# Substitutions in a nanobody directed at a Trichinella immunoglobulin domain

Target, a putative immunoglobulin domain protein from Trichinella (possibly one domain of it): MWLKENVSVTALSSAEMRGELQLRCDAEGYDEPLYRWYHNGHRLRRSERVTWRGRRLTVHAVTVHDNGVYSCEAENSAGIVRSFEDYVLSLPVR

Starting binder, a 125-residue nanobody: DVQLVESGGGLVNPGGSLRLSCAASGRGFSLYNVGWFRQAPGKEREFVVAILWNGRTSDAVSLEGRFTISRDNAKNTVYLQINSLRPEDTAVYYCASSRFILPDGTISEKHVDYWGQGTLVTVSS

The two are predicted to dock like this:
């Protein structure tokens, strides 16, 4: 059982107003980690707009209210590690 | 880059109490799990207690609940209250930060990202 210490949140697509934000939690470990997602330190919950499968998070129809810091945690039987390089969404405010 | 500075050590009588502080400078302190380690003369450094970034705590079972940890993210500071001090608590106490937590909620030295320089606690015999 192992879990690597360094975890990054990587954007898979450019986010534009009303577009889609796709992020990946770049963790490595065995057994396969479970993932948790955070926005500005608050646990994200599944909804029509916020979905994830494993390490991949999707936020649909983004607005300025989705701006801020996205982080993840990866957990397996070796431990829990939080992302050290987070993603910052900065859509323009009109 | 986080810098950790411990304070609050000193000479105390057995049965007394001390409050240690770990003040952090630098970005992102609220994102780190923080632990205290100690090293008694002639001994290896050992884990004492940790507080996670989300506020959960864990401690070494052998401490009998005498150590209480808390954090104030607005002040970038973690506090360690040590009660019912015993001569065997004499040690240099180190603050440590980590993004990695073991399954039992403790911090391994190999996963520590930043160490403080230590503060000496002496309990007279």
């Amino acid at each position: 059982m192992w879990l690597k210490e360094n975890v990054s949140v990587t954007a898979l697509s450019s986010a534009e107003m009303r577009g889609e934000l796709q992020l990946r939690c770049d963790a490595e470990g065995y057994d396969e980690p479970l993932y948790r997602w955070y926005h500005n330190g608050h646990r994200l919950r599944r909804s029509e707009r916020v979905t994830w499968r494993g390490r991949r998070l999707t936020v649909h129809a983004v607005t300025v209210h989705d701006n801020g810091v996205y982080s993840c945690e990866a957990e397996n039987s070796a431990g829990i590690v939080r992302s050290f390089e987070d993603y910052v969404l900065s859509l323009p405010v009109r | 880059d986080v810098q950790l500075v411990e304070s609050g050590g000193g000479l105390v009588n057995p049965g007394g109490s001390l409050r240690l502080s770990c003040a952090a400078s630098g970005r992102g302190f609220s994102l780190y799990n923080v632990g205290w380690f100690r090293q008694a003369p002639g001994k290896e450094r050992e884990f004492v207690v940790a507080i996670l970034w989300n506020g959960r705590t864990s401690d070494a079972v052998s401490l009998e609940g005498r150590f209480t940890i808390s954090r104030d993210n607005a002040k970038n500071t973690v506090y360690l209250q040590i009660n019912s001090l015993r001569p065997e608590d004499t040690a240099v106490y180190y603050c440590a930060s980590s993004r990695f937590i073991l399954p039992d909620g403790t911090i391994s030295e190999k996963h520590v990202d930043y160490w403080g320089q230590g503060t000496l606690v002496t309990v007279s015999s």

The site combined strand residues of the target (Y38, E73 and G79 through R82) with nearby loops (L3, E5, A78 and F84). The binder's CDR3 ran alongside target I80 and R82, joined to them by backbone hydrogen bonds, while CDR1 and CDR2 each touched R82. Numbering is sequential along each chain and follows no antibody scheme.

All structures were computed, and the binding outcomes are predictions drawn from them, not measurements. Each round altered the incumbent, the best design up to that point, and was compared with it.

## Round 1: I101->P

Binder I101, in CDR3, shared a backbone hydrogen bond with target I80. The predicted effect of proline was strongly negative, and the variant could not be placed reliably on the target. Proline lacks an amide hydrogen and restricts the backbone, either of which could have disrupted this pairing.

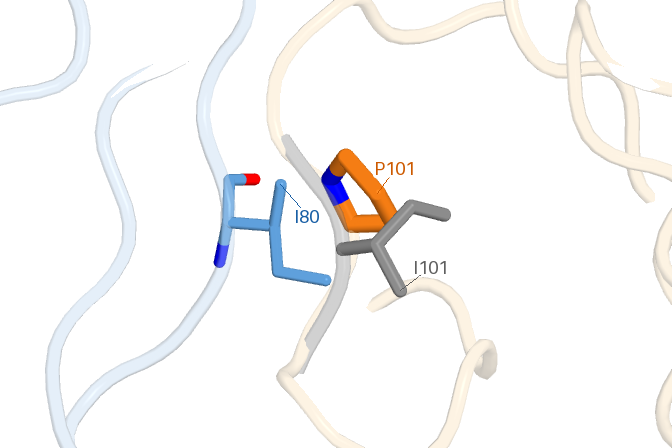
I101->P is overlaid on the earlier pose beside target I80, with the old side chain gray, the new one orange and target residues blue. In every panel, a dashed line is a polar contact in that particular model; the text follows the consensus of the predictions, so the two can differ.

## Round 2: F100->W

Binder F100, also in CDR3, lay against target L3, E5, G79 and V81. Tryptophan made a poorer predicted binder, with an uncertain position on the target. Its larger ring system may have been difficult to fit among these residues.

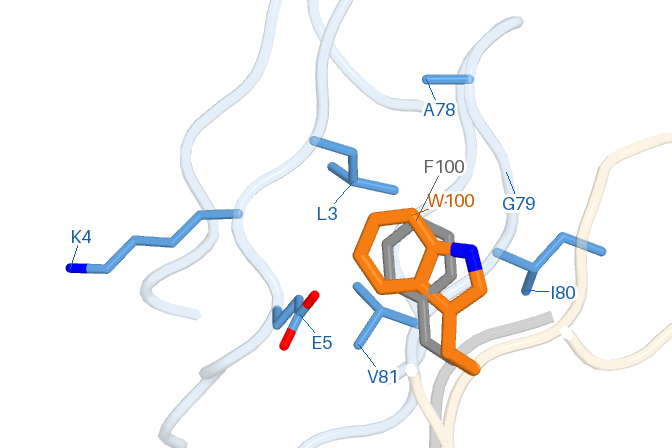
F100->W is shown with target L3, E5, G79, V81 and their neighbors.

## Round 3: R99->Q/I101->L/L102->I

In CDR3, R99 paired its backbone with target R82 and touched F84, I101 paired with I80, and L102 grazed A78 and G79. Together the substitutions were predicted to destabilize the complex severely. No dependable binding mode emerged, and the loss could not be assigned to any one change.

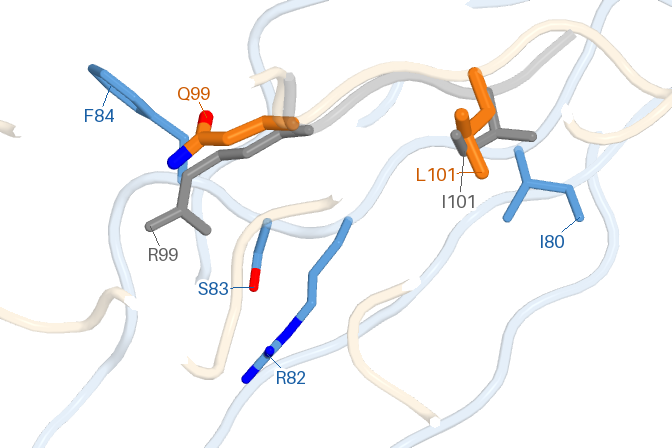
R99->Q and I101->L are overlaid on the earlier pose near target I80, R82, S83 and F84.

## Round 4: L31->M/L102->Y/H111->N

Binder L31, in CDR1, rested on target R82. In CDR3, L102 brushed A78 and G79, and H111 contacted E5. The combined predicted effect was negative. With three changes and no trustworthy model of the complex, the cause remained unresolved.

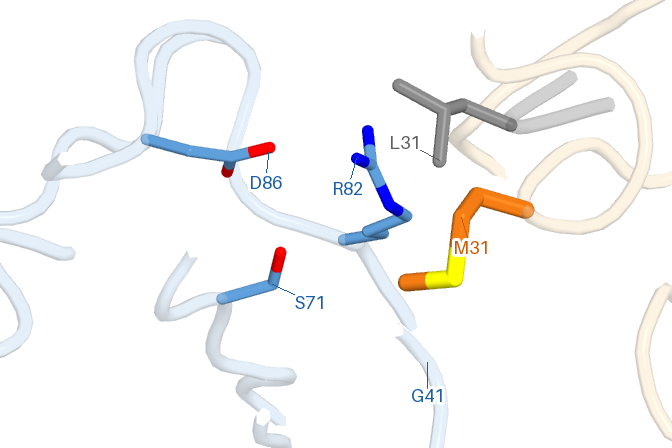
L31->M is shown near target G41, S71, R82 and D86.

## Round 5: W53->Q/I101->M/L102->F

Binder W53, in CDR2, lay against target Y38, E73 and R82 and hydrogen-bonded to E73. I101 paired with target I80, and L102 had marginal contact with A78 and G79. This variant was a much poorer predicted binder and lacked a well-defined placement. Losing the tryptophan was a plausible cause, but this round could not separate it from the CDR3 changes.

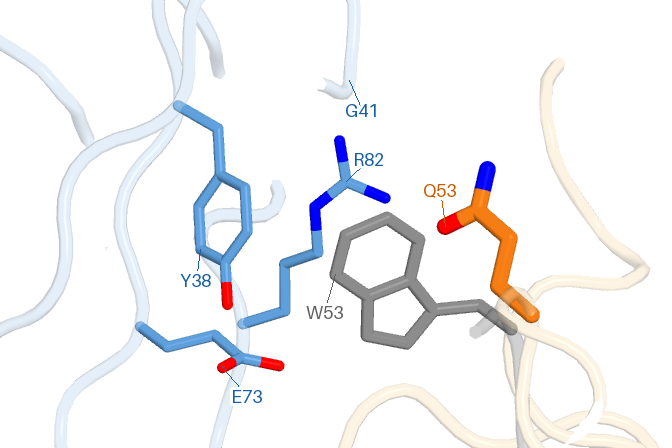
W53->Q is overlaid on the earlier pose among target Y38, G41, E73 and R82.

## Round 6: W53->Q

Here only W53, with its contacts to target Y38, E73 and R82, was replaced. The predicted effect was strongly negative, and the binding mode was again uncertain. This substitution was therefore sufficient for a large loss. Glutamine can donate a hydrogen bond, but probably could not replace the broad indole surface that spanned three target side chains.

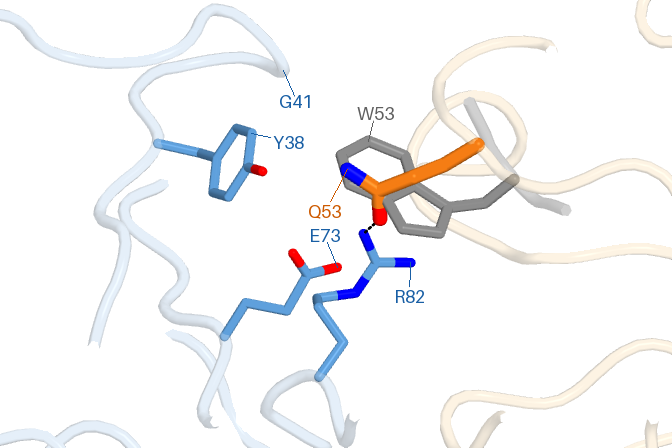
W53->Q is shown with target Y38, G41, E73 and R82.

## Round 7: P103->D

Binder P103, in CDR3, sat against target A78 and G79. Aspartate was predicted to destabilize the complex greatly, leaving no reliable view of its contacts. The change may have loosened the loop, and those two small target residues offered no countercharge.

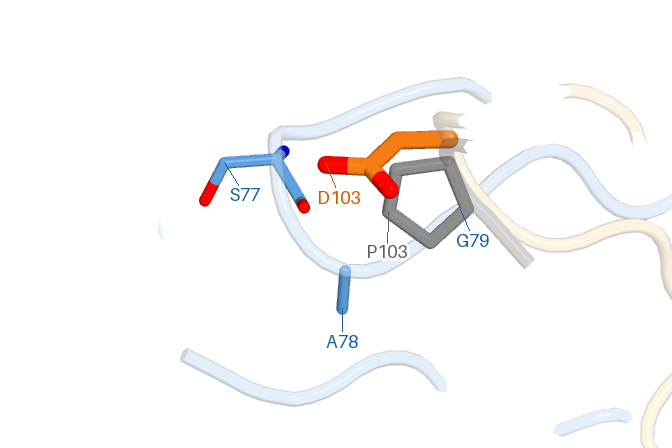
P103->D is shown beside target S77, A78 and G79.

## Round 8: L31->F

Binder L31 had target R82 as its only steady partner. With phenylalanine, predicted binding was essentially unchanged. The ring also rested on R82, apparently adding nothing that leucine had not supplied.

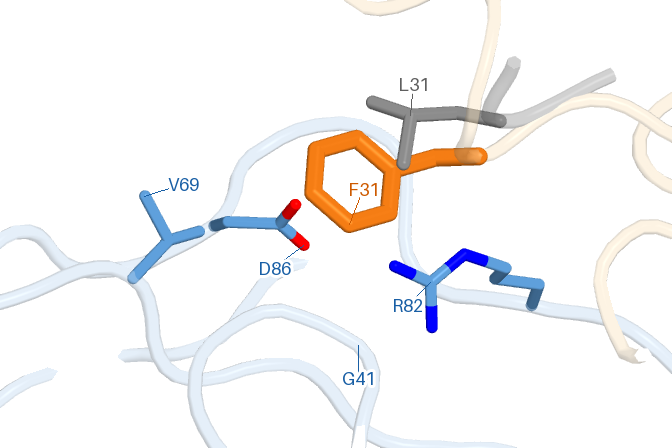
L31->F is shown near target G41, V69, R82 and D86.

## Round 9: P103->Y

Tyrosine replaced the CDR3 proline that contacted target A78 and G79. The result was a far poorer predicted binder that could not be positioned with confidence. Since two very different replacements had both been costly, proline's compact shape or its restraint of the backbone probably mattered.

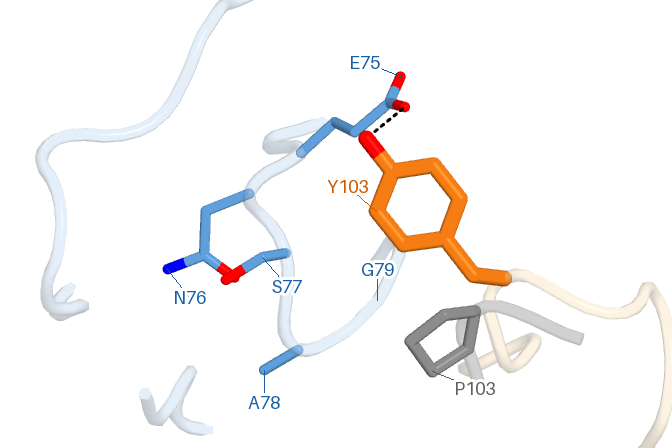
P103->Y is shown along target residues E75 through G79.

## Round 10: L31->E

Glutamate introduced a negative charge where binder L31 met target R82. The predicted effect was neutral. E31 kept that contact but also approached the like-charged target D86, so any attraction to the arginine may have been offset by repulsion.

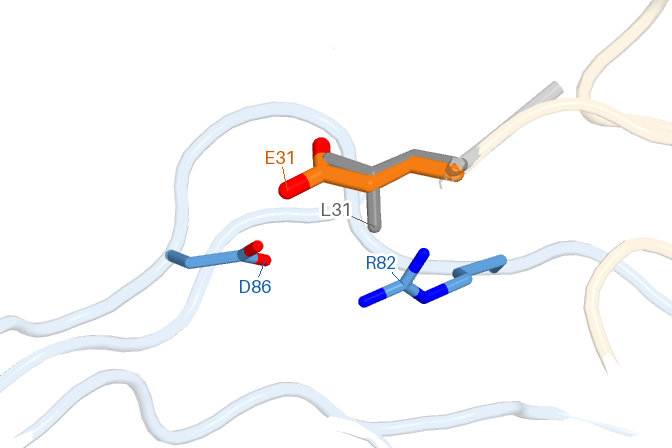
L31->E is shown with target R82 and D86.

## Round 11: L31->K

Lysine put a positive charge in place of the same CDR1 leucine, next to target R82. It was predicted to stabilize the complex greatly and became the incumbent.

K31 formed a salt bridge with target D86, hydrogen-bonded to the backbone of F84, and lay against R82 and F84. These interactions, which neither phenylalanine nor glutamate had fully supplied, probably outweighed the nearby positive charge of R82. Elsewhere, binder Y32 gained contact with target F84, F100 with A78, and R99 a hydrogen bond to N6. The backbone pairing of R99 with target R82 was lost, as was the packing of H111 on E5.

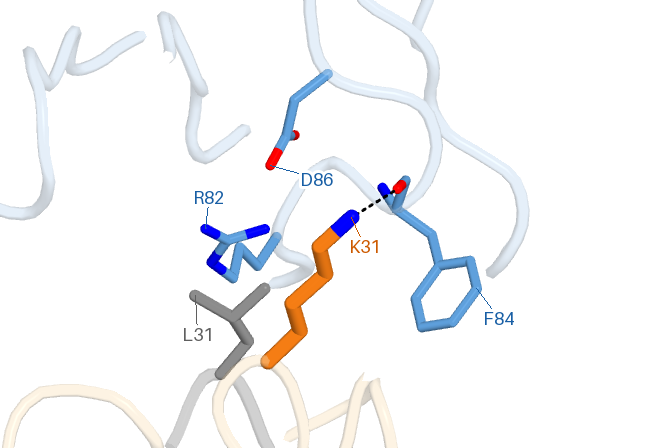
L31->K is shown with target R82, F84 and D86.

## Round 12: F100->M

In the new incumbent, F100 touched target L3, E5, A78 and G79. Methionine gave a better predicted binder and was carried forward. M100 contacted L3, E5 and V81, while binder P103 gained contact with target S77. A flexible nonpolar chain may have fitted between L3 and V81 more easily than a rigid ring.

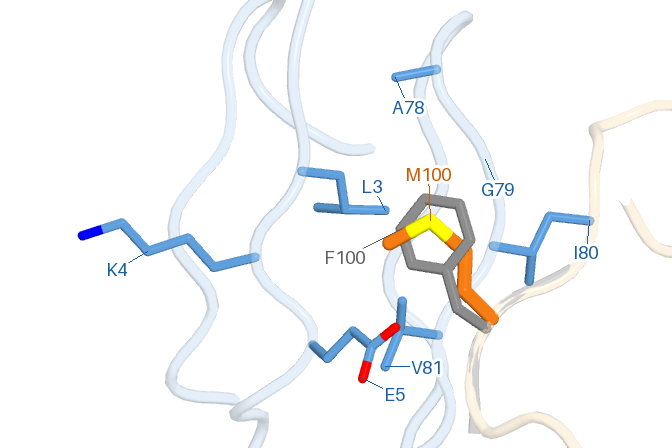
F100->M is shown among target L3, E5, A78, G79 and V81.

## Round 13: M100->Y

Tyrosine replaced the methionine lying against target L3, E5 and V81. The predicted effect was strongly negative, so M100 stayed.

Y100 kept those partners, added A78 and G79, and hydrogen-bonded to the A78 backbone. Binder R99 gained a salt bridge with target E5, although P103 lost its contact with S77. These mostly added contacts did not explain the decline. Together with the tryptophan result, it suggested that rings larger than phenylalanine fitted poorly here.

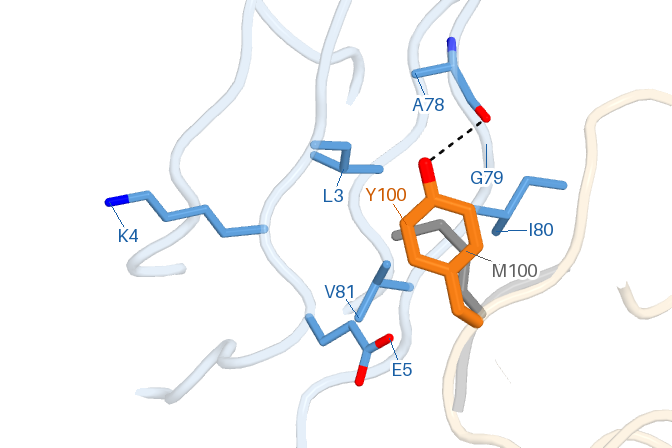
M100->Y is shown among target L3, E5, A78, G79 and V81.

## Round 14: L52->Q

Binder L52, next to W53 in CDR2, had no consistent contact with the target. Glutamine had a positive predicted effect and joined the incumbent. Q52 only grazed target E73, too little to account for the gain. An indirect effect on CDR2 was possible.

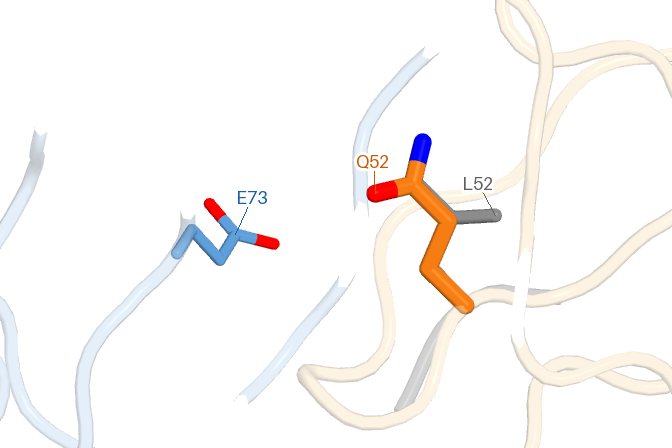
L52->Q is shown near target E73.

## Round 15: I101->V/H111->N/D113->K

In CDR3, I101 both packed against and backbone-paired with target I80, H111 skimmed E5 and A78, and D113 lay near the like-charged E5. The set was predicted to stabilize the complex, and all three substitutions were retained.

V101 preserved both interactions with I80, N111 just reached E5, and K113 formed a salt bridge with E5. Binder R56 gained a salt bridge with target E73 while approaching the positive R36, and R99 lost a hydrogen bond to the E5 backbone. Turning repulsion into attraction at position 113 was a plausible contributor, but no variant isolated it.

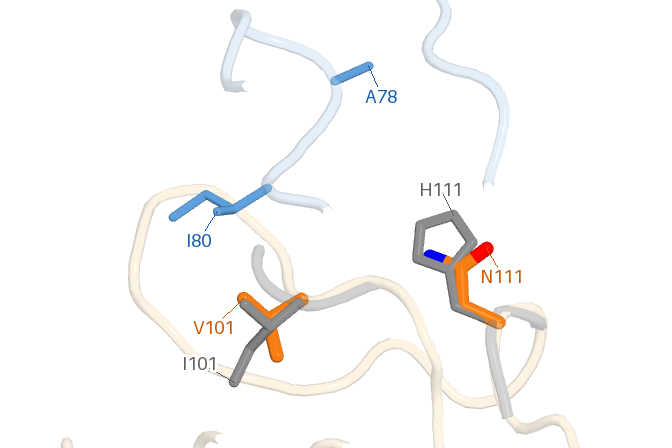
I101->V and H111->N are shown with target A78 and I80.

## Round 16: R27->W

Binder R27, in CDR1, made only glancing contact with target F84. Tryptophan left predicted binding about the same and was not adopted. W27 did pack against F84, but this peripheral contact apparently brought no net benefit.

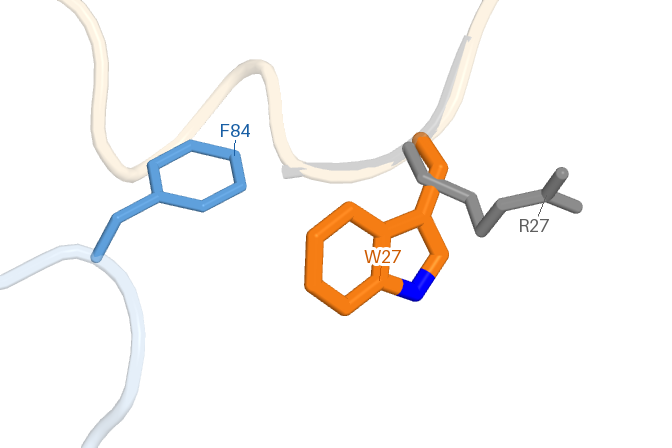
R27->W is shown beside target F84.

## Round 17: L102->R

Binder L102 lightly touched target A78, G79 and I80. Arginine had no appreciable predicted effect, and the incumbent kept leucine. R102 only brushed G79 and I80, consistent with a side chain that contributed little to the interface.

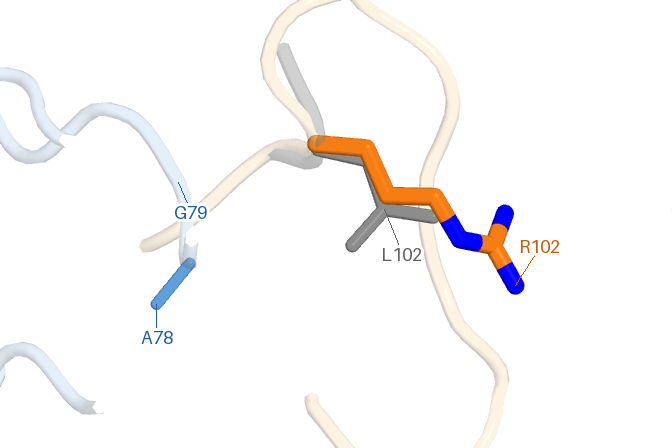
L102->R is shown near target A78 and G79.

## The resulting design

The best design was the incumbent from round 15, carrying L31->K/L52->Q/F100->M/I101->V/H111->N/D113->K. It was a far better predicted binder than the starting nanobody, and its interface was modeled with confidence.

Its sequence: DVQLVESGGGLVNPGGSLRLSCAASGRGFSKYNVGWFRQAPGKEREFVVAIQWNGRTSDAVSLEGRFTISRDNAKNTVYLQINSLRPEDTAVYYCASSRMVLPDGTISEKNVKYWGQGTLVTVSS

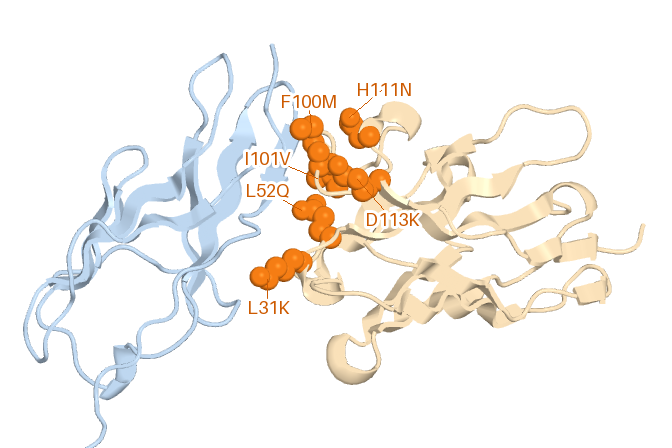
The final complex is shown with the target pale blue, the binder pale orange and the side chains that differ from the start as orange spheres.

## What the predictions favor

The predictions favored a binder that kept W53 against target Y38, E73 and R82, and the backbone of position 101 paired with target I80. Isoleucine and valine, both beta-branched, supported that pairing. Beside it, the preferred residues were a flexible nonpolar methionine at 100, against target L3, G79 and V81, and proline at 103, against S77 and G79. Binder R99 and Y32 covered target F84, with R99 also hydrogen-bonding to the R82 backbone.

Positive side chains suited the target's acidic residues. The clearest case was K31 reaching target D86. The pairs of binder K113 with E5 and binder R56 with E73 fitted the pattern but were not tested separately. Glutamine was favored at 52 for unclear reasons, while the single substitutions at 27 and 102 made little difference.

The predictions argued against glutamine at 53, tryptophan or tyrosine at 100, proline at 101, and aspartate or tyrosine at 103. Additional contacts alone did not ensure a better predicted binder.